At the centre of this site is a phenylalanine on one of the target's helices. Two tyrosines on helices and a second phenylalanine from a loop lie nearby, forming an oily, aromatic patch beside an exposed strand. The target is an isoflavone reductase homolog, PCBER-like, from Coffea, and the sequence shown may be only one of its domains. The binder is a nanobody. Every structure and every ranking below is a model's prediction; nothing here was measured at the bench.

Target sequence: KAKIRRAVEAEGIPYTYLVSNGFAGYLNYFLNPFGDSSSASPPRDKIVILDDGNPKVVFSKQEDIAAYTIKAADDPRTLNKIVYLRPPANTLSYNEIVSLWERKIGQTLEKIYLPEKEVLEKIQEASMPLKFILSLGYTVLVKGEMANFEIEASLGMEATDVYPDVKCTALDEYLNQFVSE

Starting nanobody: QVQLVESGGGVVQPGRSLRLSCAASGSIDDIDTMGWYRQAPGKQRELVASINIGTGATNYADSVKGRFTISRDNSKNTMYLQMNSLKPEDTAVYYCYALGTIIFPFGFQEIMIYWGQGTQVTVSS

This is the structural model for those sequences.
């Protein structure tokens, strides 16, 4: 559907297209999609990893995302461009996020890998709210469709390169708040 | 695929009024917000006024508040900017824009902004 579209319209209709990140405050839904989502803190005993955990994903604080979005909307250089935000410190695979968390809490999580086929089966079986959560998790964490795409250089702008003065809180720094819970 | 065509720009003396129009065509059902940006020579583009299509709520830059009024005519898919008490500082190219947002769970979103070609407003004696 209308995710990243290189061909949104190079056909003479002037546009600016902005692709955002996931909010870091919702990271636990991706780290624990089958578990209790009442806590923002990542799990400390076991975790379910969708497929192999290697596709990259981008999570940033919503305030940082908003700052980049405002900069891009105000900038005439974004005419007929796709503006994306992939800060290197926040562009991590599922496995990398889990490893980062393990180092911060000083313990190893039990990892349960669900193969792609089993993820799809659970989507088919799930009822309404869980079905949407798993479907987005599949798109983002299995297919990598929010961070692992190619944009022709003439169409794309990386916001962290264009707006180096905007503060971006690294995911490492963001996770510190949960370590003593 | 939203096309925006501005009209109504021109040269006017300080203290006078102009009314800009922006006619929208195409796939307008997905548009959440319409409005106007302006860009003076050597400056960044700045938001002038906006209107939320669903609620009718309006927003104005401080520099134009009380002088400019944004409105729309739903029957013609046309948006207007009434500009009263014009000052030389209002001289700029005025761009109509239309913004559509697709919101996904967990804060993911995609934002599409469509721009008009711009219409010149010059305020000089």
């Amino acid at each position: 559907k209308a995710k990243i579209r290189r061909a949104v319209e190079a056909e003479g209709i002037p546009y600016t297209y902005l692709v955002s990140n996931g909010f870091a405050g919702y990271l636990n839904y991706f780290l624990n999609p089958f578990g209790d989502s009442s806590s923002a803190s990542p799990p400390r005993d076991k975790i379910v990893i969708l497929d192999d955990g290697n596709p990259k994903v981008v999570f940033s604080k919503q305030e940082d995302i908003a700052a980049y979005t405002i900069k891009a909307a105000d900038d005439p250089r974004t005419l007929n461009k796709i503006v994306y935000l992939r800060p290197p410190a926040n562009t991590l695979s599922y496995n990398e996020i889990v490893s980062l968390w393990e180092r911060k809490i000083g313990q190893t999580l039990e990892k349960i890998y669900l193969p792609e086929k089993e993820v799809l089966e659970k989507i088919q079986e799930a009822s309404m709210p869980l079905k949407f959560i798993l479907s987005l998790g599949y798109t983002v964490l299995v297919k990598g469709e929010m961070a692992n795409f190619e944009i022709e250089a003439s169409l794309g702008m990386e916001a962290t390169d264009v707006y180096p003065d905007v503060k971006c809180t690294a995911l490492d720094e963001y996770l510190n708040q949960f370590v003593s819970e | 695929q939203v096309q925006l065509v501005e009209s109504g720009g021109g040269v006017v003396q300080p203290g006078r009024s102009l009314r800009l129009s922006c006619a929208a065509s195409g796939s307008i059902d997905d548009i959440d917000t319409m409005g106007w940006y302006r860009q003076a020579p050597g400056k960044q583009r700045e938001l002038v006024a906006s209107i939320n299509i669903g609620t009718g709520a309006t927003n104005y830059a401080d520099s134009v508040k009380g002088r400019f009024t944004i409105s729309r005519d739903n029957s013609k898919n046309t948006m207007y900017l009434q500009m009263n008490s014009l000052k030389p500082e209002d001289t700029a190219v005025y761009y109509c824009y239309a913004l559509g947002t697709i919101i996904f769970p967990f804060g993911f979103q995609e934002i599409m902004i469509y721009w008009g070609q711009g219409t010149q407003v010059t305020v000089s004696s």

Residues are numbered sequentially along each chain. The central phenylalanine is target Phe30, with target Tyr26, Tyr29 and Phe59 around it. In the starting design, the nanobody's third loop, CDR3, does most of the work. Binder Phe106 and Phe108 reach the aromatic patch. Farther along, binder Gln109, Ile111 and Ile113 form backbone hydrogen bonds with target Ser20, Leu18 and Thr16, so the loop runs beside the target strand like an extra strand. Binder Glu110 hydrogen-bonds to target Tyr17, and binder Tyr114 rests on target Ile13. From the framework, binder Tyr37 hydrogen-bonds to target Asp74, and Arg45 lies against target Pro76.

Each design below changes the best design so far. Try to guess each result before reading the solution.

## Design 1: position 111

Problem: The mutation is phenylalanine in place of Ile111, in CDR3. Does a larger, aromatic side chain suit this spot beside the strand?

Solution: It is predicted to impair binding severely, so the starting design remains the best design so far. Ile111 pairs with target Leu18 through the backbone and also packs against it. With phenylalanine, the model finds no placement it trusts. The ring is probably too bulky for a place that isoleucine fills.

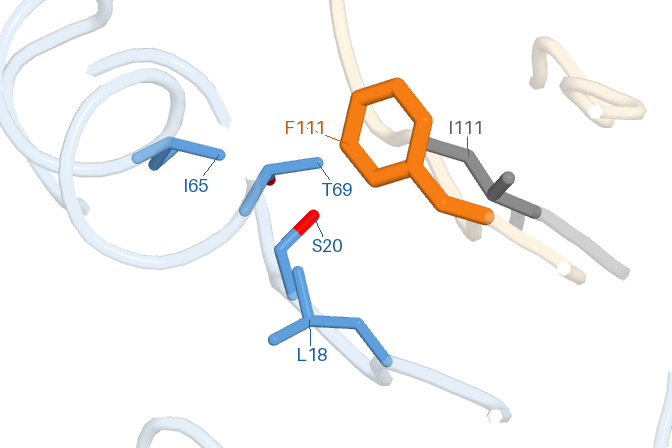
Phenylalanine in place of Ile111, with the old side chain gray, the new one orange and target residues Leu18, Ser20, Ile65 and Thr69 blue. Each close-up shows one of several predicted models, with close polar atoms joined by dashes; the discussion ignores those that don't recur across predictions.

## Design 2: positions 107, 108 and 109

Problem: Three CDR3 mutations come together: lysine in place of Gly107, leucine in place of Phe108 and alanine in place of Gln109. What happens to the loop's hold on the target?

Solution: Predicted affinity decreases greatly, and none of the three is kept. Before, Gly107 only grazes target Ser20, Asn21, Phe23 and Tyr26; Phe108 packs on target Asn21, Gly22, Phe30, Phe59 and Met146; Gln109 bonds through its backbone to target Ser20. Afterwards no reliable pose remains. A long side chain at 107 may have too little room, but the three effects cannot be separated.

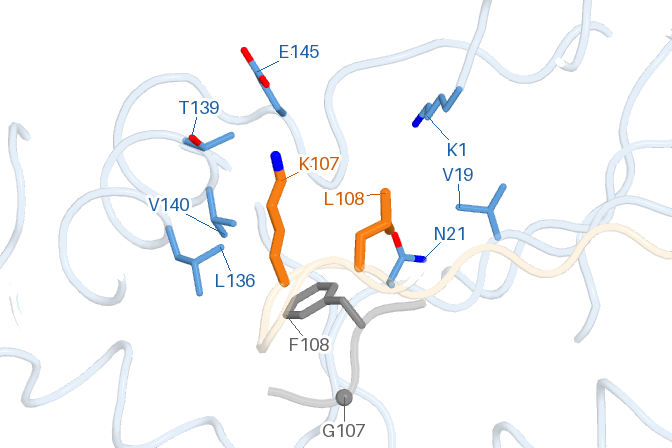
Lysine in place of Gly107 and leucine in place of Phe108, near target Lys1, Val19, Asn21, Leu136, Thr139, Val140 and Glu145.

## Design 3: positions 102, 113 and 114

Problem: Now tyrosine takes the place of Ile102, leucine that of Ile113 and tryptophan that of Tyr114, all in CDR3. Are these fairly similar side chains interchangeable?

Solution: Together they are predicted to destabilize the complex strongly, and the best design so far is unchanged. Ile102 has no steady target contact to lose. Ile113 pairs with target Thr16 and packs on target Leu18 and Ala73, while Tyr114 covers target Ile13. The new model is too uncertain to show what replaces these contacts, or which mutation does the harm.

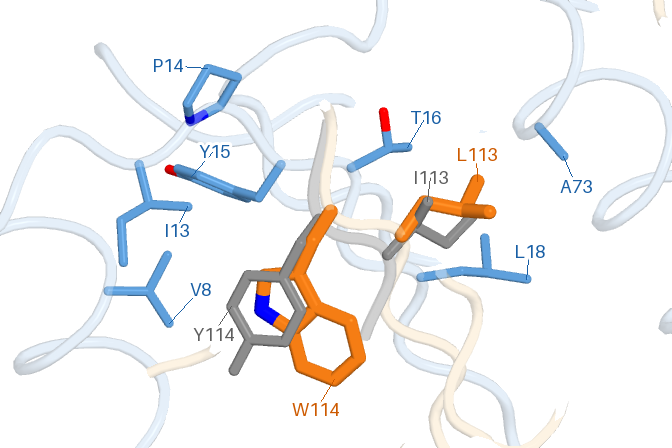
Leucine in place of Ile113 and tryptophan in place of Tyr114, near target Val8, Ile13, Pro14, Tyr15, Thr16, Leu18 and Ala73.

## Design 4: position 114

Problem: Here a single mutation puts arginine in place of Tyr114, near the end of CDR3. Can a long, charged side chain do the tyrosine's job?

Solution: The model expects much weaker binding, and Tyr114 stays. The tyrosine packs on target Ile13; with arginine, no dependable pose is found. A likely reason is that a positive charge is a poorer partner for oily isoleucine than an aromatic ring.

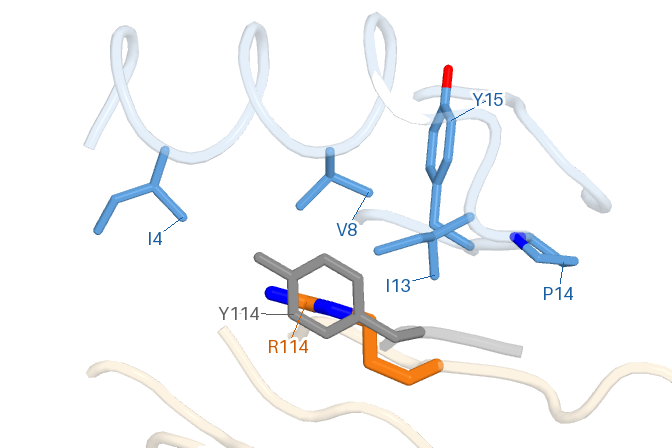
Arginine in place of Tyr114, near target Ile4, Val8, Ile13, Pro14 and Tyr15.

## Design 5: position 99

Problem: Lysine goes in place of Leu99, near the start of CDR3, where the side chain has no steady contact with the target. Can a mutation here matter?

Solution: It is predicted to improve binding by a large margin, and Lys99 is carried forward. Yet the lysine touches the target no more than the leucine did. The one contact gained is elsewhere, where binder Phe104 now packs on target Met146. That seems too little to account for so large a change, so the contacts leave this result unexplained.

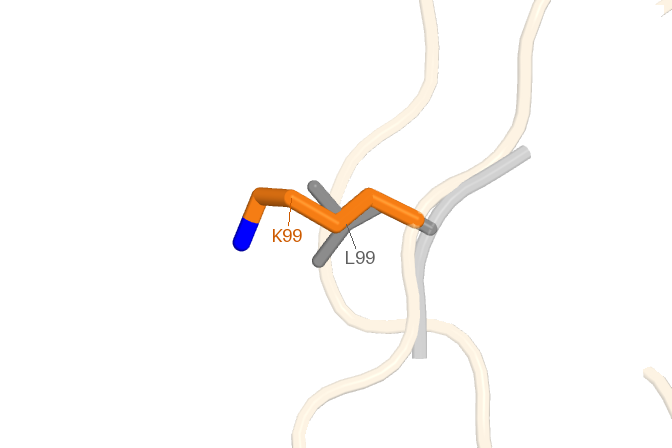
Lysine in place of Leu99, with no target residue close enough to be drawn.

## Design 6: positions 52, 108 and 112

Problem: Arginine replaces Asn52 in the second loop, CDR2, and in CDR3 arginine replaces Phe108 and isoleucine replaces Met112. What is the result of trading an aromatic ring for a charge at 108?

Solution: Predicted affinity increases, and all three mutations are kept. Position 52 has no steady target contact before or after, and Ile112 packs on target Tyr15 and Tyr17 just as Met112 did. Phe108 gives up its oily contacts; Arg108 lies on target Ser20 and Asn21, though close to the like charge of target Arg5. Meanwhile binder Pro105 and Phe106 both gain target Val140, and Phe106 also gains target Phe59, while Phe104 loses target Met146. These neighbours may make up for what Phe108 gave up, but the gain belongs to the set.

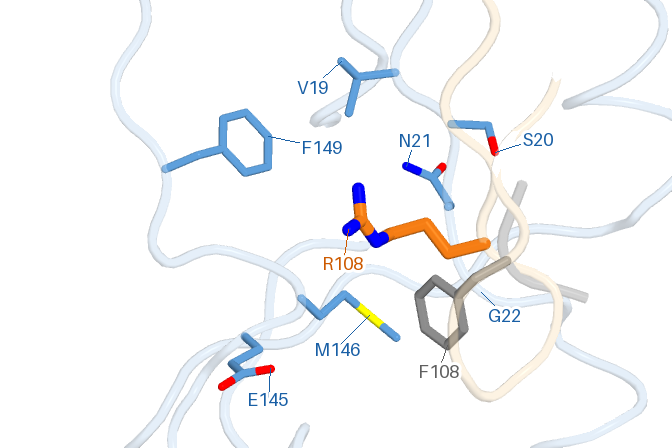
Arginine in place of Phe108, near target Val19, Ser20, Asn21, Gly22, Glu145, Met146 and Phe149.

## Design 7: position 108

Problem: Methionine goes in place of Arg108, alone. This removes the like charge near target Arg5. Is that a relief?

Solution: The mutation is predicted to impair binding severely, so Arg108 stays. Met108 keeps target Asn21 and gains target Met146, but loses target Ser20. Nearby, binder Pro105 and Phe106 lose target Val140, and Phe106 also loses target Phe59. Arginine, being polar, probably suits Ser20 and Asn21 better than oily methionine does.

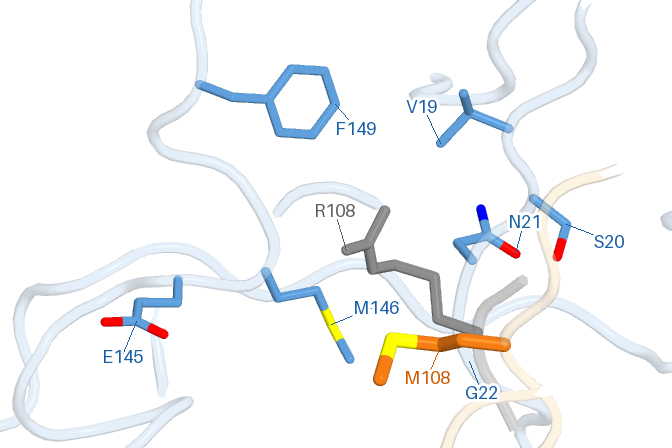
Methionine in place of Arg108, near target Val19, Ser20, Asn21, Gly22, Glu145, Met146 and Phe149.

## Design 8: positions 102, 108 and 109

Problem: Arginine in place of Ile102 and glutamate in place of Gln109 join methionine in place of Arg108. How does the trio fare?

Solution: Predicted affinity falls steeply, and all three are dropped. Ile102 had only grazed target Lys1 and Ile4, and Arg102 makes no steady contact. Glu109 keeps both backbone hydrogen bonds to target Ser20. Met108 again exchanges target Ser20 for Met146, and binder Pro105 loses target Val140 while Glu110 loses target Val19. Methionine at 108 did comparable damage alone, so this result says little about the other two.

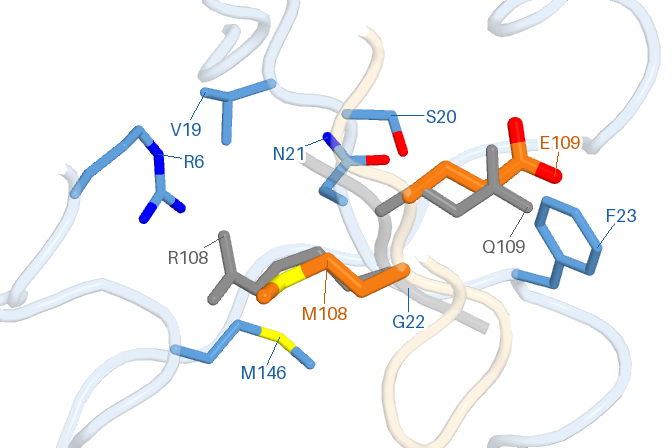
Methionine in place of Arg108 and glutamate in place of Gln109, near target Arg6, Val19, Ser20, Asn21, Gly22, Phe23 and Met146.

## Design 9: positions 104, 107 and 113

Problem: CDR3 receives leucine in place of Phe104, arginine in place of Gly107 and valine in place of Ile113. Does the loop tolerate them?

Solution: The set is predicted to destabilize the complex badly; nothing is carried forward. Phe104 had only slight contact with target Lys1, and Gly107 similarly skimmed target Ser20, Asn21, Phe23 and Tyr26. Ile113 was paired with target Thr16 and packed on Ala73. No trustworthy pose survives. As with lysine earlier, a long side chain at 107 may be crowded, though no single mutation can be blamed.

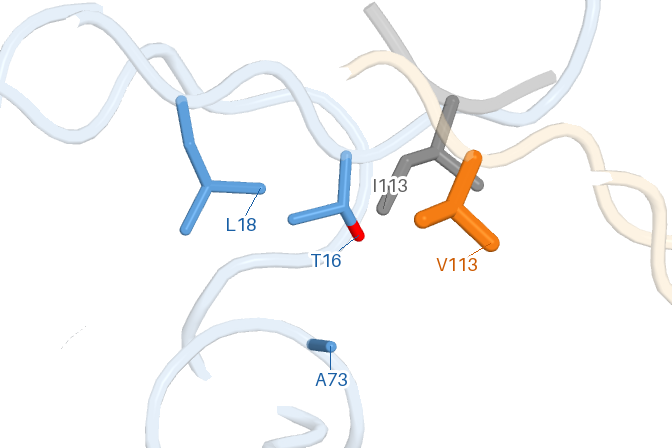
Valine in place of Ile113, near target Thr16, Leu18 and Ala73.

## Design 10: positions 106, 110 and 112

Problem: Valine replaces both Phe106 and Glu110, and aspartate replaces Ile112. What becomes of the middle of CDR3?

Solution: Binding is predicted to be far weaker, and the best design so far stands. Phe106 had paired with target Phe23 and packed on Tyr29, Phe30, Phe59, Leu136, Val140 and Met146. Glu110 had a salt bridge with target Arg5 and a hydrogen bond to Tyr17, and Ile112 sat on target Tyr15 and Tyr17. The model no longer places the loop with confidence. Valine cannot replace glutamate's charge opposite Arg5, which may be part of the loss.

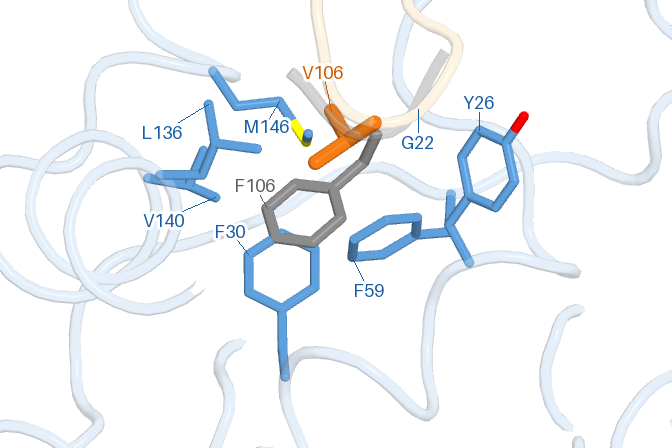
Valine in place of Phe106, near target Gly22, Tyr26, Phe30, Phe59, Leu136, Val140 and Met146.

## Design 11: positions 54, 102 and 109

Problem: Alanine goes in place of Gly54 in CDR2, with arginine in place of Ile102 and glutamate in place of Gln109 in CDR3. Two of these have been seen before, in other company. What now?

Solution: This design is predicted to improve binding, and all three mutations are carried forward. Their own contacts change little: position 54 has none, Arg102 just reaches target Tyr17, and Glu109 keeps its backbone bonds to target Ser20. The gains are in the framework, where binder Tyr37 packs on target Ala73 and Arg45 packs on target Asp74 and forms a backbone hydrogen bond with it. Opposite charges probably favor the Arg45–Asp74 contact, but which mutation brings it about is unclear.

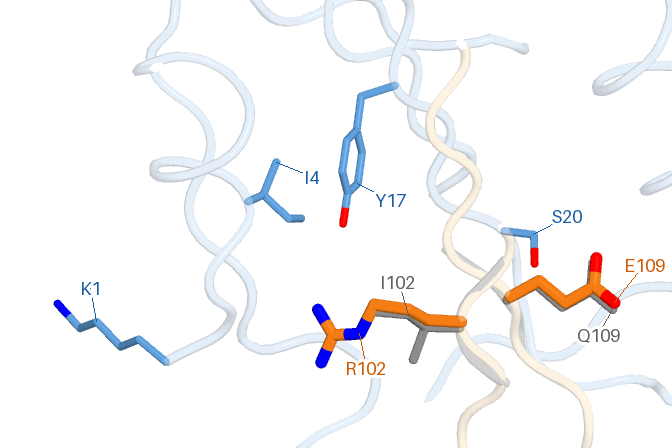
Arginine in place of Ile102 and glutamate in place of Gln109, near target Lys1, Ile4, Tyr17 and Ser20.

## Design 12: positions 28, 54 and 108

Problem: Leucine in place of Ile28, in the first loop, CDR1, comes with glycine in place of Ala54 and methionine in place of Arg108. Is the newly improved design robust to this?

Solution: Predicted affinity decreases greatly, and the three are discarded. Positions 28 and 54 have no steady target contact either way. Met108 loses target Ser20 and gains Met146, and the framework contacts of Tyr37 with target Ala73 and of Arg45 with target Asp74 disappear. The result fits the earlier loss from methionine at 108 alone, but it does not clear the other two.

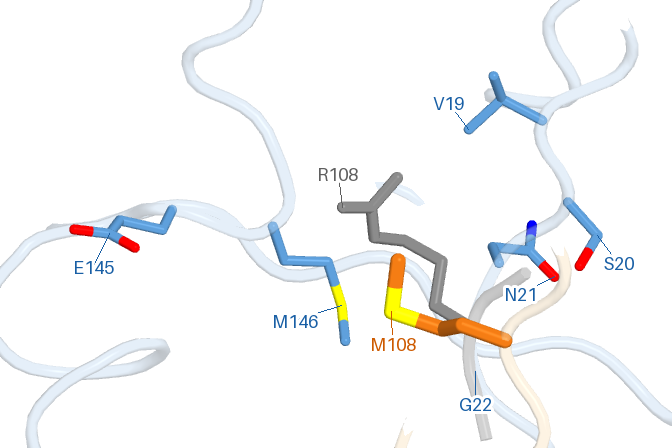
Methionine in place of Arg108, near target Val19, Ser20, Asn21, Gly22, Glu145 and Met146.

## Design 13: position 106

Problem: Tyrosine goes in place of Phe106, the residue that reaches into the aromatic patch. What does one added hydroxyl do?

Solution: Predicted affinity is essentially unchanged, and the best design so far keeps Phe106. Tyr106 retains the backbone hydrogen bond with target Phe23 and nearly all the packing, losing only target Gly137. The two side chains share the same ring and nearly the same size, which probably explains the tie.

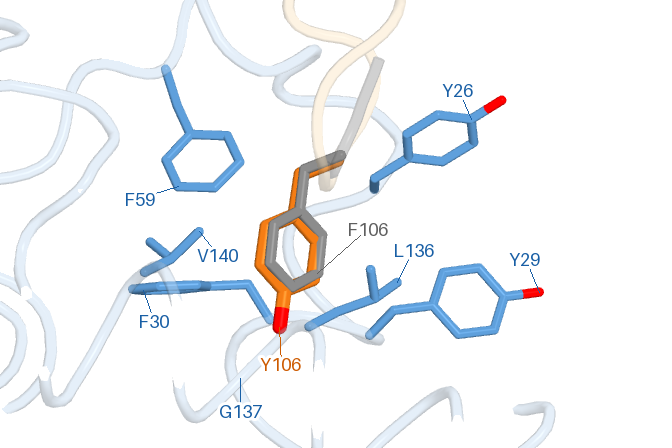
Tyrosine in place of Phe106, near target Tyr26, Tyr29, Phe30, Phe59, Leu136, Gly137 and Val140.

## Design 14: position 106

Problem: The same position now takes tryptophan in place of Phe106. Is a larger aromatic side chain welcome?

Solution: It is predicted to impair binding severely, so Phe106 stays. Trp106 still packs on target Leu136, Val140 and Met146, but it loses the backbone bond with target Phe23 and its packing on Tyr29, Phe30, Phe59 and Gly137. Binder Pro105 also loses target Leu136, while Ile113 gains Leu18. The double ring is probably too large for the space.

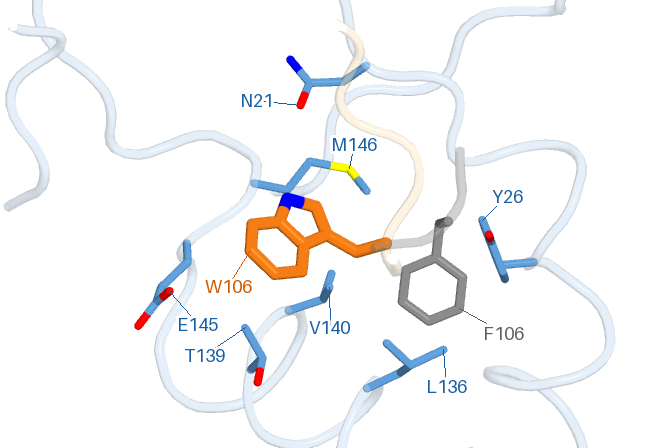
Tryptophan in place of Phe106, near target Asn21, Tyr26, Leu136, Thr139, Val140, Glu145 and Met146.

## Design 15: positions 106, 109 and 114

Problem: Histidine replaces Phe106, threonine replaces Glu109 and leucine replaces Tyr114. Does CDR3 hold its place?

Solution: The complex is predicted to be strongly destabilized, and none of the changes is kept. His106 retains only target Val140, Thr109 keeps one of two backbone bonds to target Ser20, and Leu114 moves from target Ile13 to Val8. Some contacts appear, including a backbone bond between binder Arg108 and target Asn21, but the framework loses its contacts with target Ile13 and Ala73 and its backbone bond with Asp74. Histidine's more polar ring may suit the oily patch poorly, though the blame is shared.

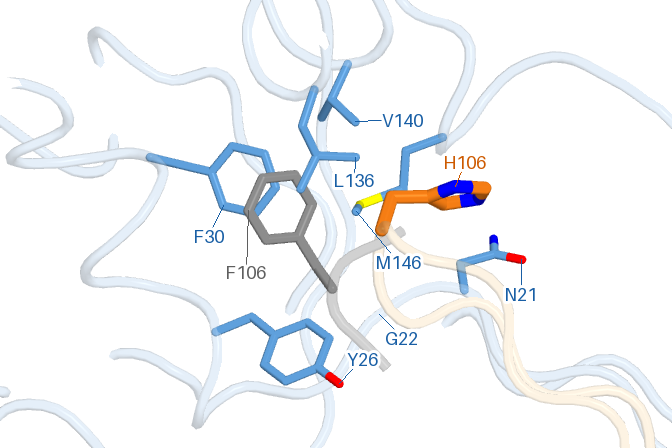
Histidine in place of Phe106, near target Asn21, Gly22, Tyr26, Phe30, Leu136, Val140 and Met146.

## Design 16: positions 107, 108 and 114

Problem: Methionine in place of Gly107, valine in place of Arg108 and histidine in place of Tyr114 are made together. Can the loop absorb all three?

Solution: The prediction is much weaker binding, and the best design so far is untouched. Gly107 had only slight contact with target Asn21, Phe23 and Tyr26, Arg108 lay on target Ser20 and Asn21, and Tyr114 covered target Ile13. The model gives no convincing pose. Valine lacks arginine's reach and charge, which may contribute, but the set does not isolate it.

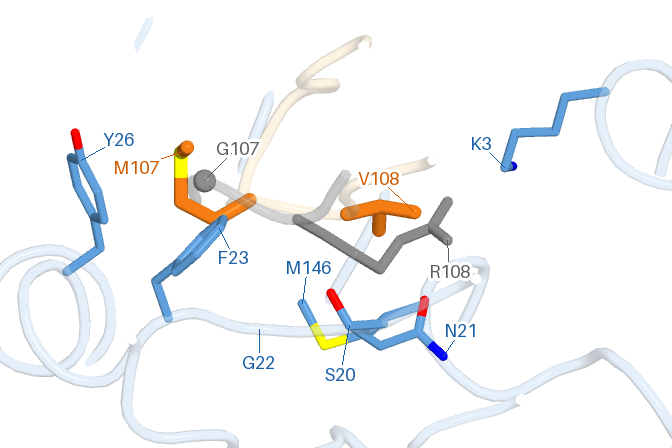
Methionine in place of Gly107 and valine in place of Arg108, near target Lys3, Ser20, Asn21, Gly22, Phe23, Tyr26 and Met146.

## Design 17: position 106

Problem: Valine goes in place of Phe106, this time alone. Is being oily enough at this position?

Solution: No: predicted affinity drops sharply, and Phe106 is retained. Val106 packs only on target Leu136 and Met146, and the backbone bond with target Phe23 is gone. Binder Arg108 also loses target Ser20, and Glu110 loses Val19. Valine is probably too small to fill the space a phenylalanine ring occupies.

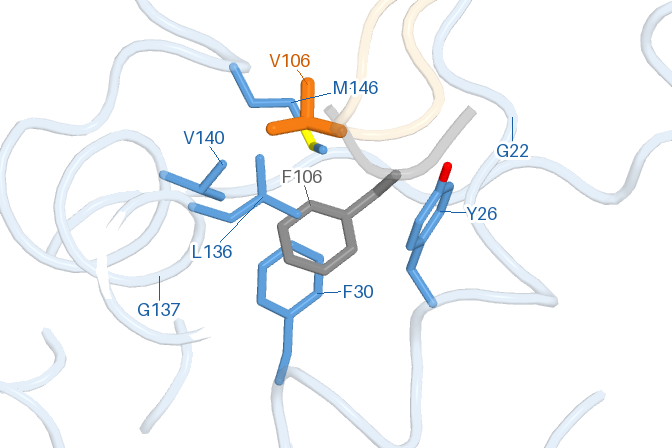
Valine in place of Phe106, near target Gly22, Tyr26, Phe30, Leu136, Gly137, Val140 and Met146.

## Design 18: positions 108, 109 and 112

Problem: Methionine replaces both Arg108 and Ile112, and glutamine replaces Glu109. Which contacts survive?

Solution: The trio is predicted to impair binding severely, and it is not adopted. Gln109 keeps both backbone bonds to target Ser20, and Met112 packs on target Tyr15 and Tyr17 as Ile112 did. Met108 loses Ser20 and gains Met146, and the framework contacts of Tyr37 with target Ala73 and of Arg45 with target Asp74 vanish. Methionine at 108 is again the likeliest culprit, since it did similar harm alone.

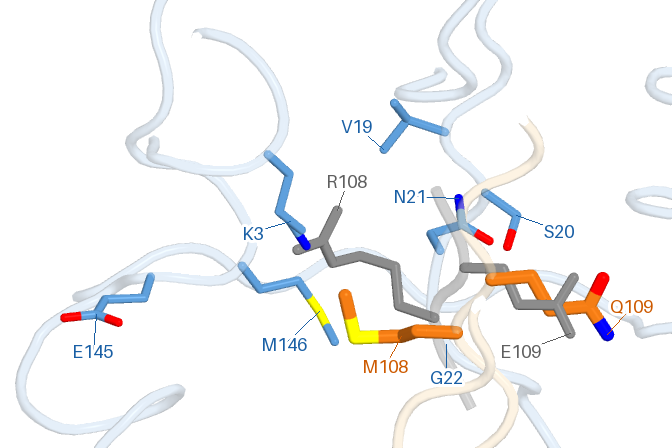
Methionine in place of Arg108 and glutamine in place of Glu109, near target Lys3, Val19, Ser20, Asn21, Gly22, Glu145 and Met146.

## The overall best

Design 11 is the best overall, with predicted binding far better than the start's. It carries Arg52, Ala54, Lys99, Arg102, Arg108, Glu109 and Ile112.

Final nanobody: QVQLVESGGGVVQPGRSLRLSCAASGSIDDIDTMGWYRQAPGKQRELVASIRIATGATNYADSVKGRFTISRDNSKNTMYLQMNSLKPEDTAVYYCYAKGTRIFPFGREEIIIYWGQGTQVTVSS

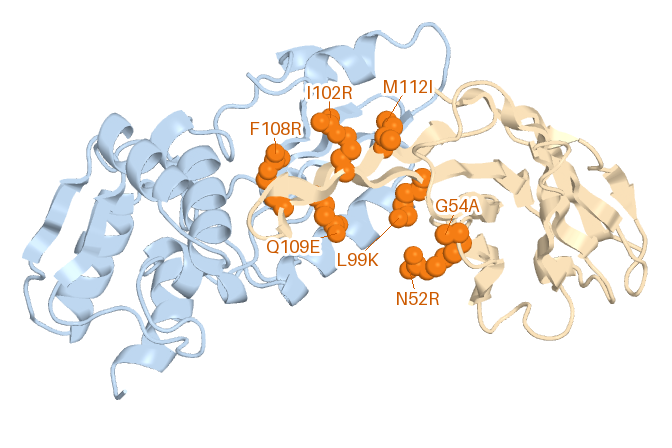
The whole final complex, with the target pale blue, the binder pale orange and the side chains that differ from the start shown as orange spheres.

## What this target wants from a binder

The predictions favor a CDR3 that runs beside the target strand from Tyr15 to Val19 and places one aromatic ring in the patch around target Phe30. Position 106 carries that ring. Phenylalanine and tyrosine do about equally well, while valine is predicted to be too little and tryptophan too much.

At position 108, beside target Ser20 and Asn21, the predictions favor arginine over methionine, which brought a large loss alone and in every set that included it. Arginine's advantage over the original phenylalanine is less certain, because it arrived with two other mutations.

Along the strand, isoleucine at 111 is preferred to phenylalanine. Isoleucine at 113 looks worth keeping, though its replacements were tried only in sets. At 112, isoleucine and methionine pack alike on target Tyr15 and Tyr17. At 109, glutamine and glutamate both keep the backbone bonds to target Ser20. Glutamate at 110 suits target Tyr17, with target Arg5 nearby, but was tested only in company.

Tyrosine at 114 should stay over target Ile13; arginine there is predicted to be costly. Glycine at 107 is best left alone, since every set that gave it a long side chain did badly. In the framework, Tyr37 and Arg45 are worth keeping for their contacts around target Ala73 and Asp74. Finally, lysine at 99 brought a large predicted gain without touching the target, a reminder that contacts alone do not explain every result.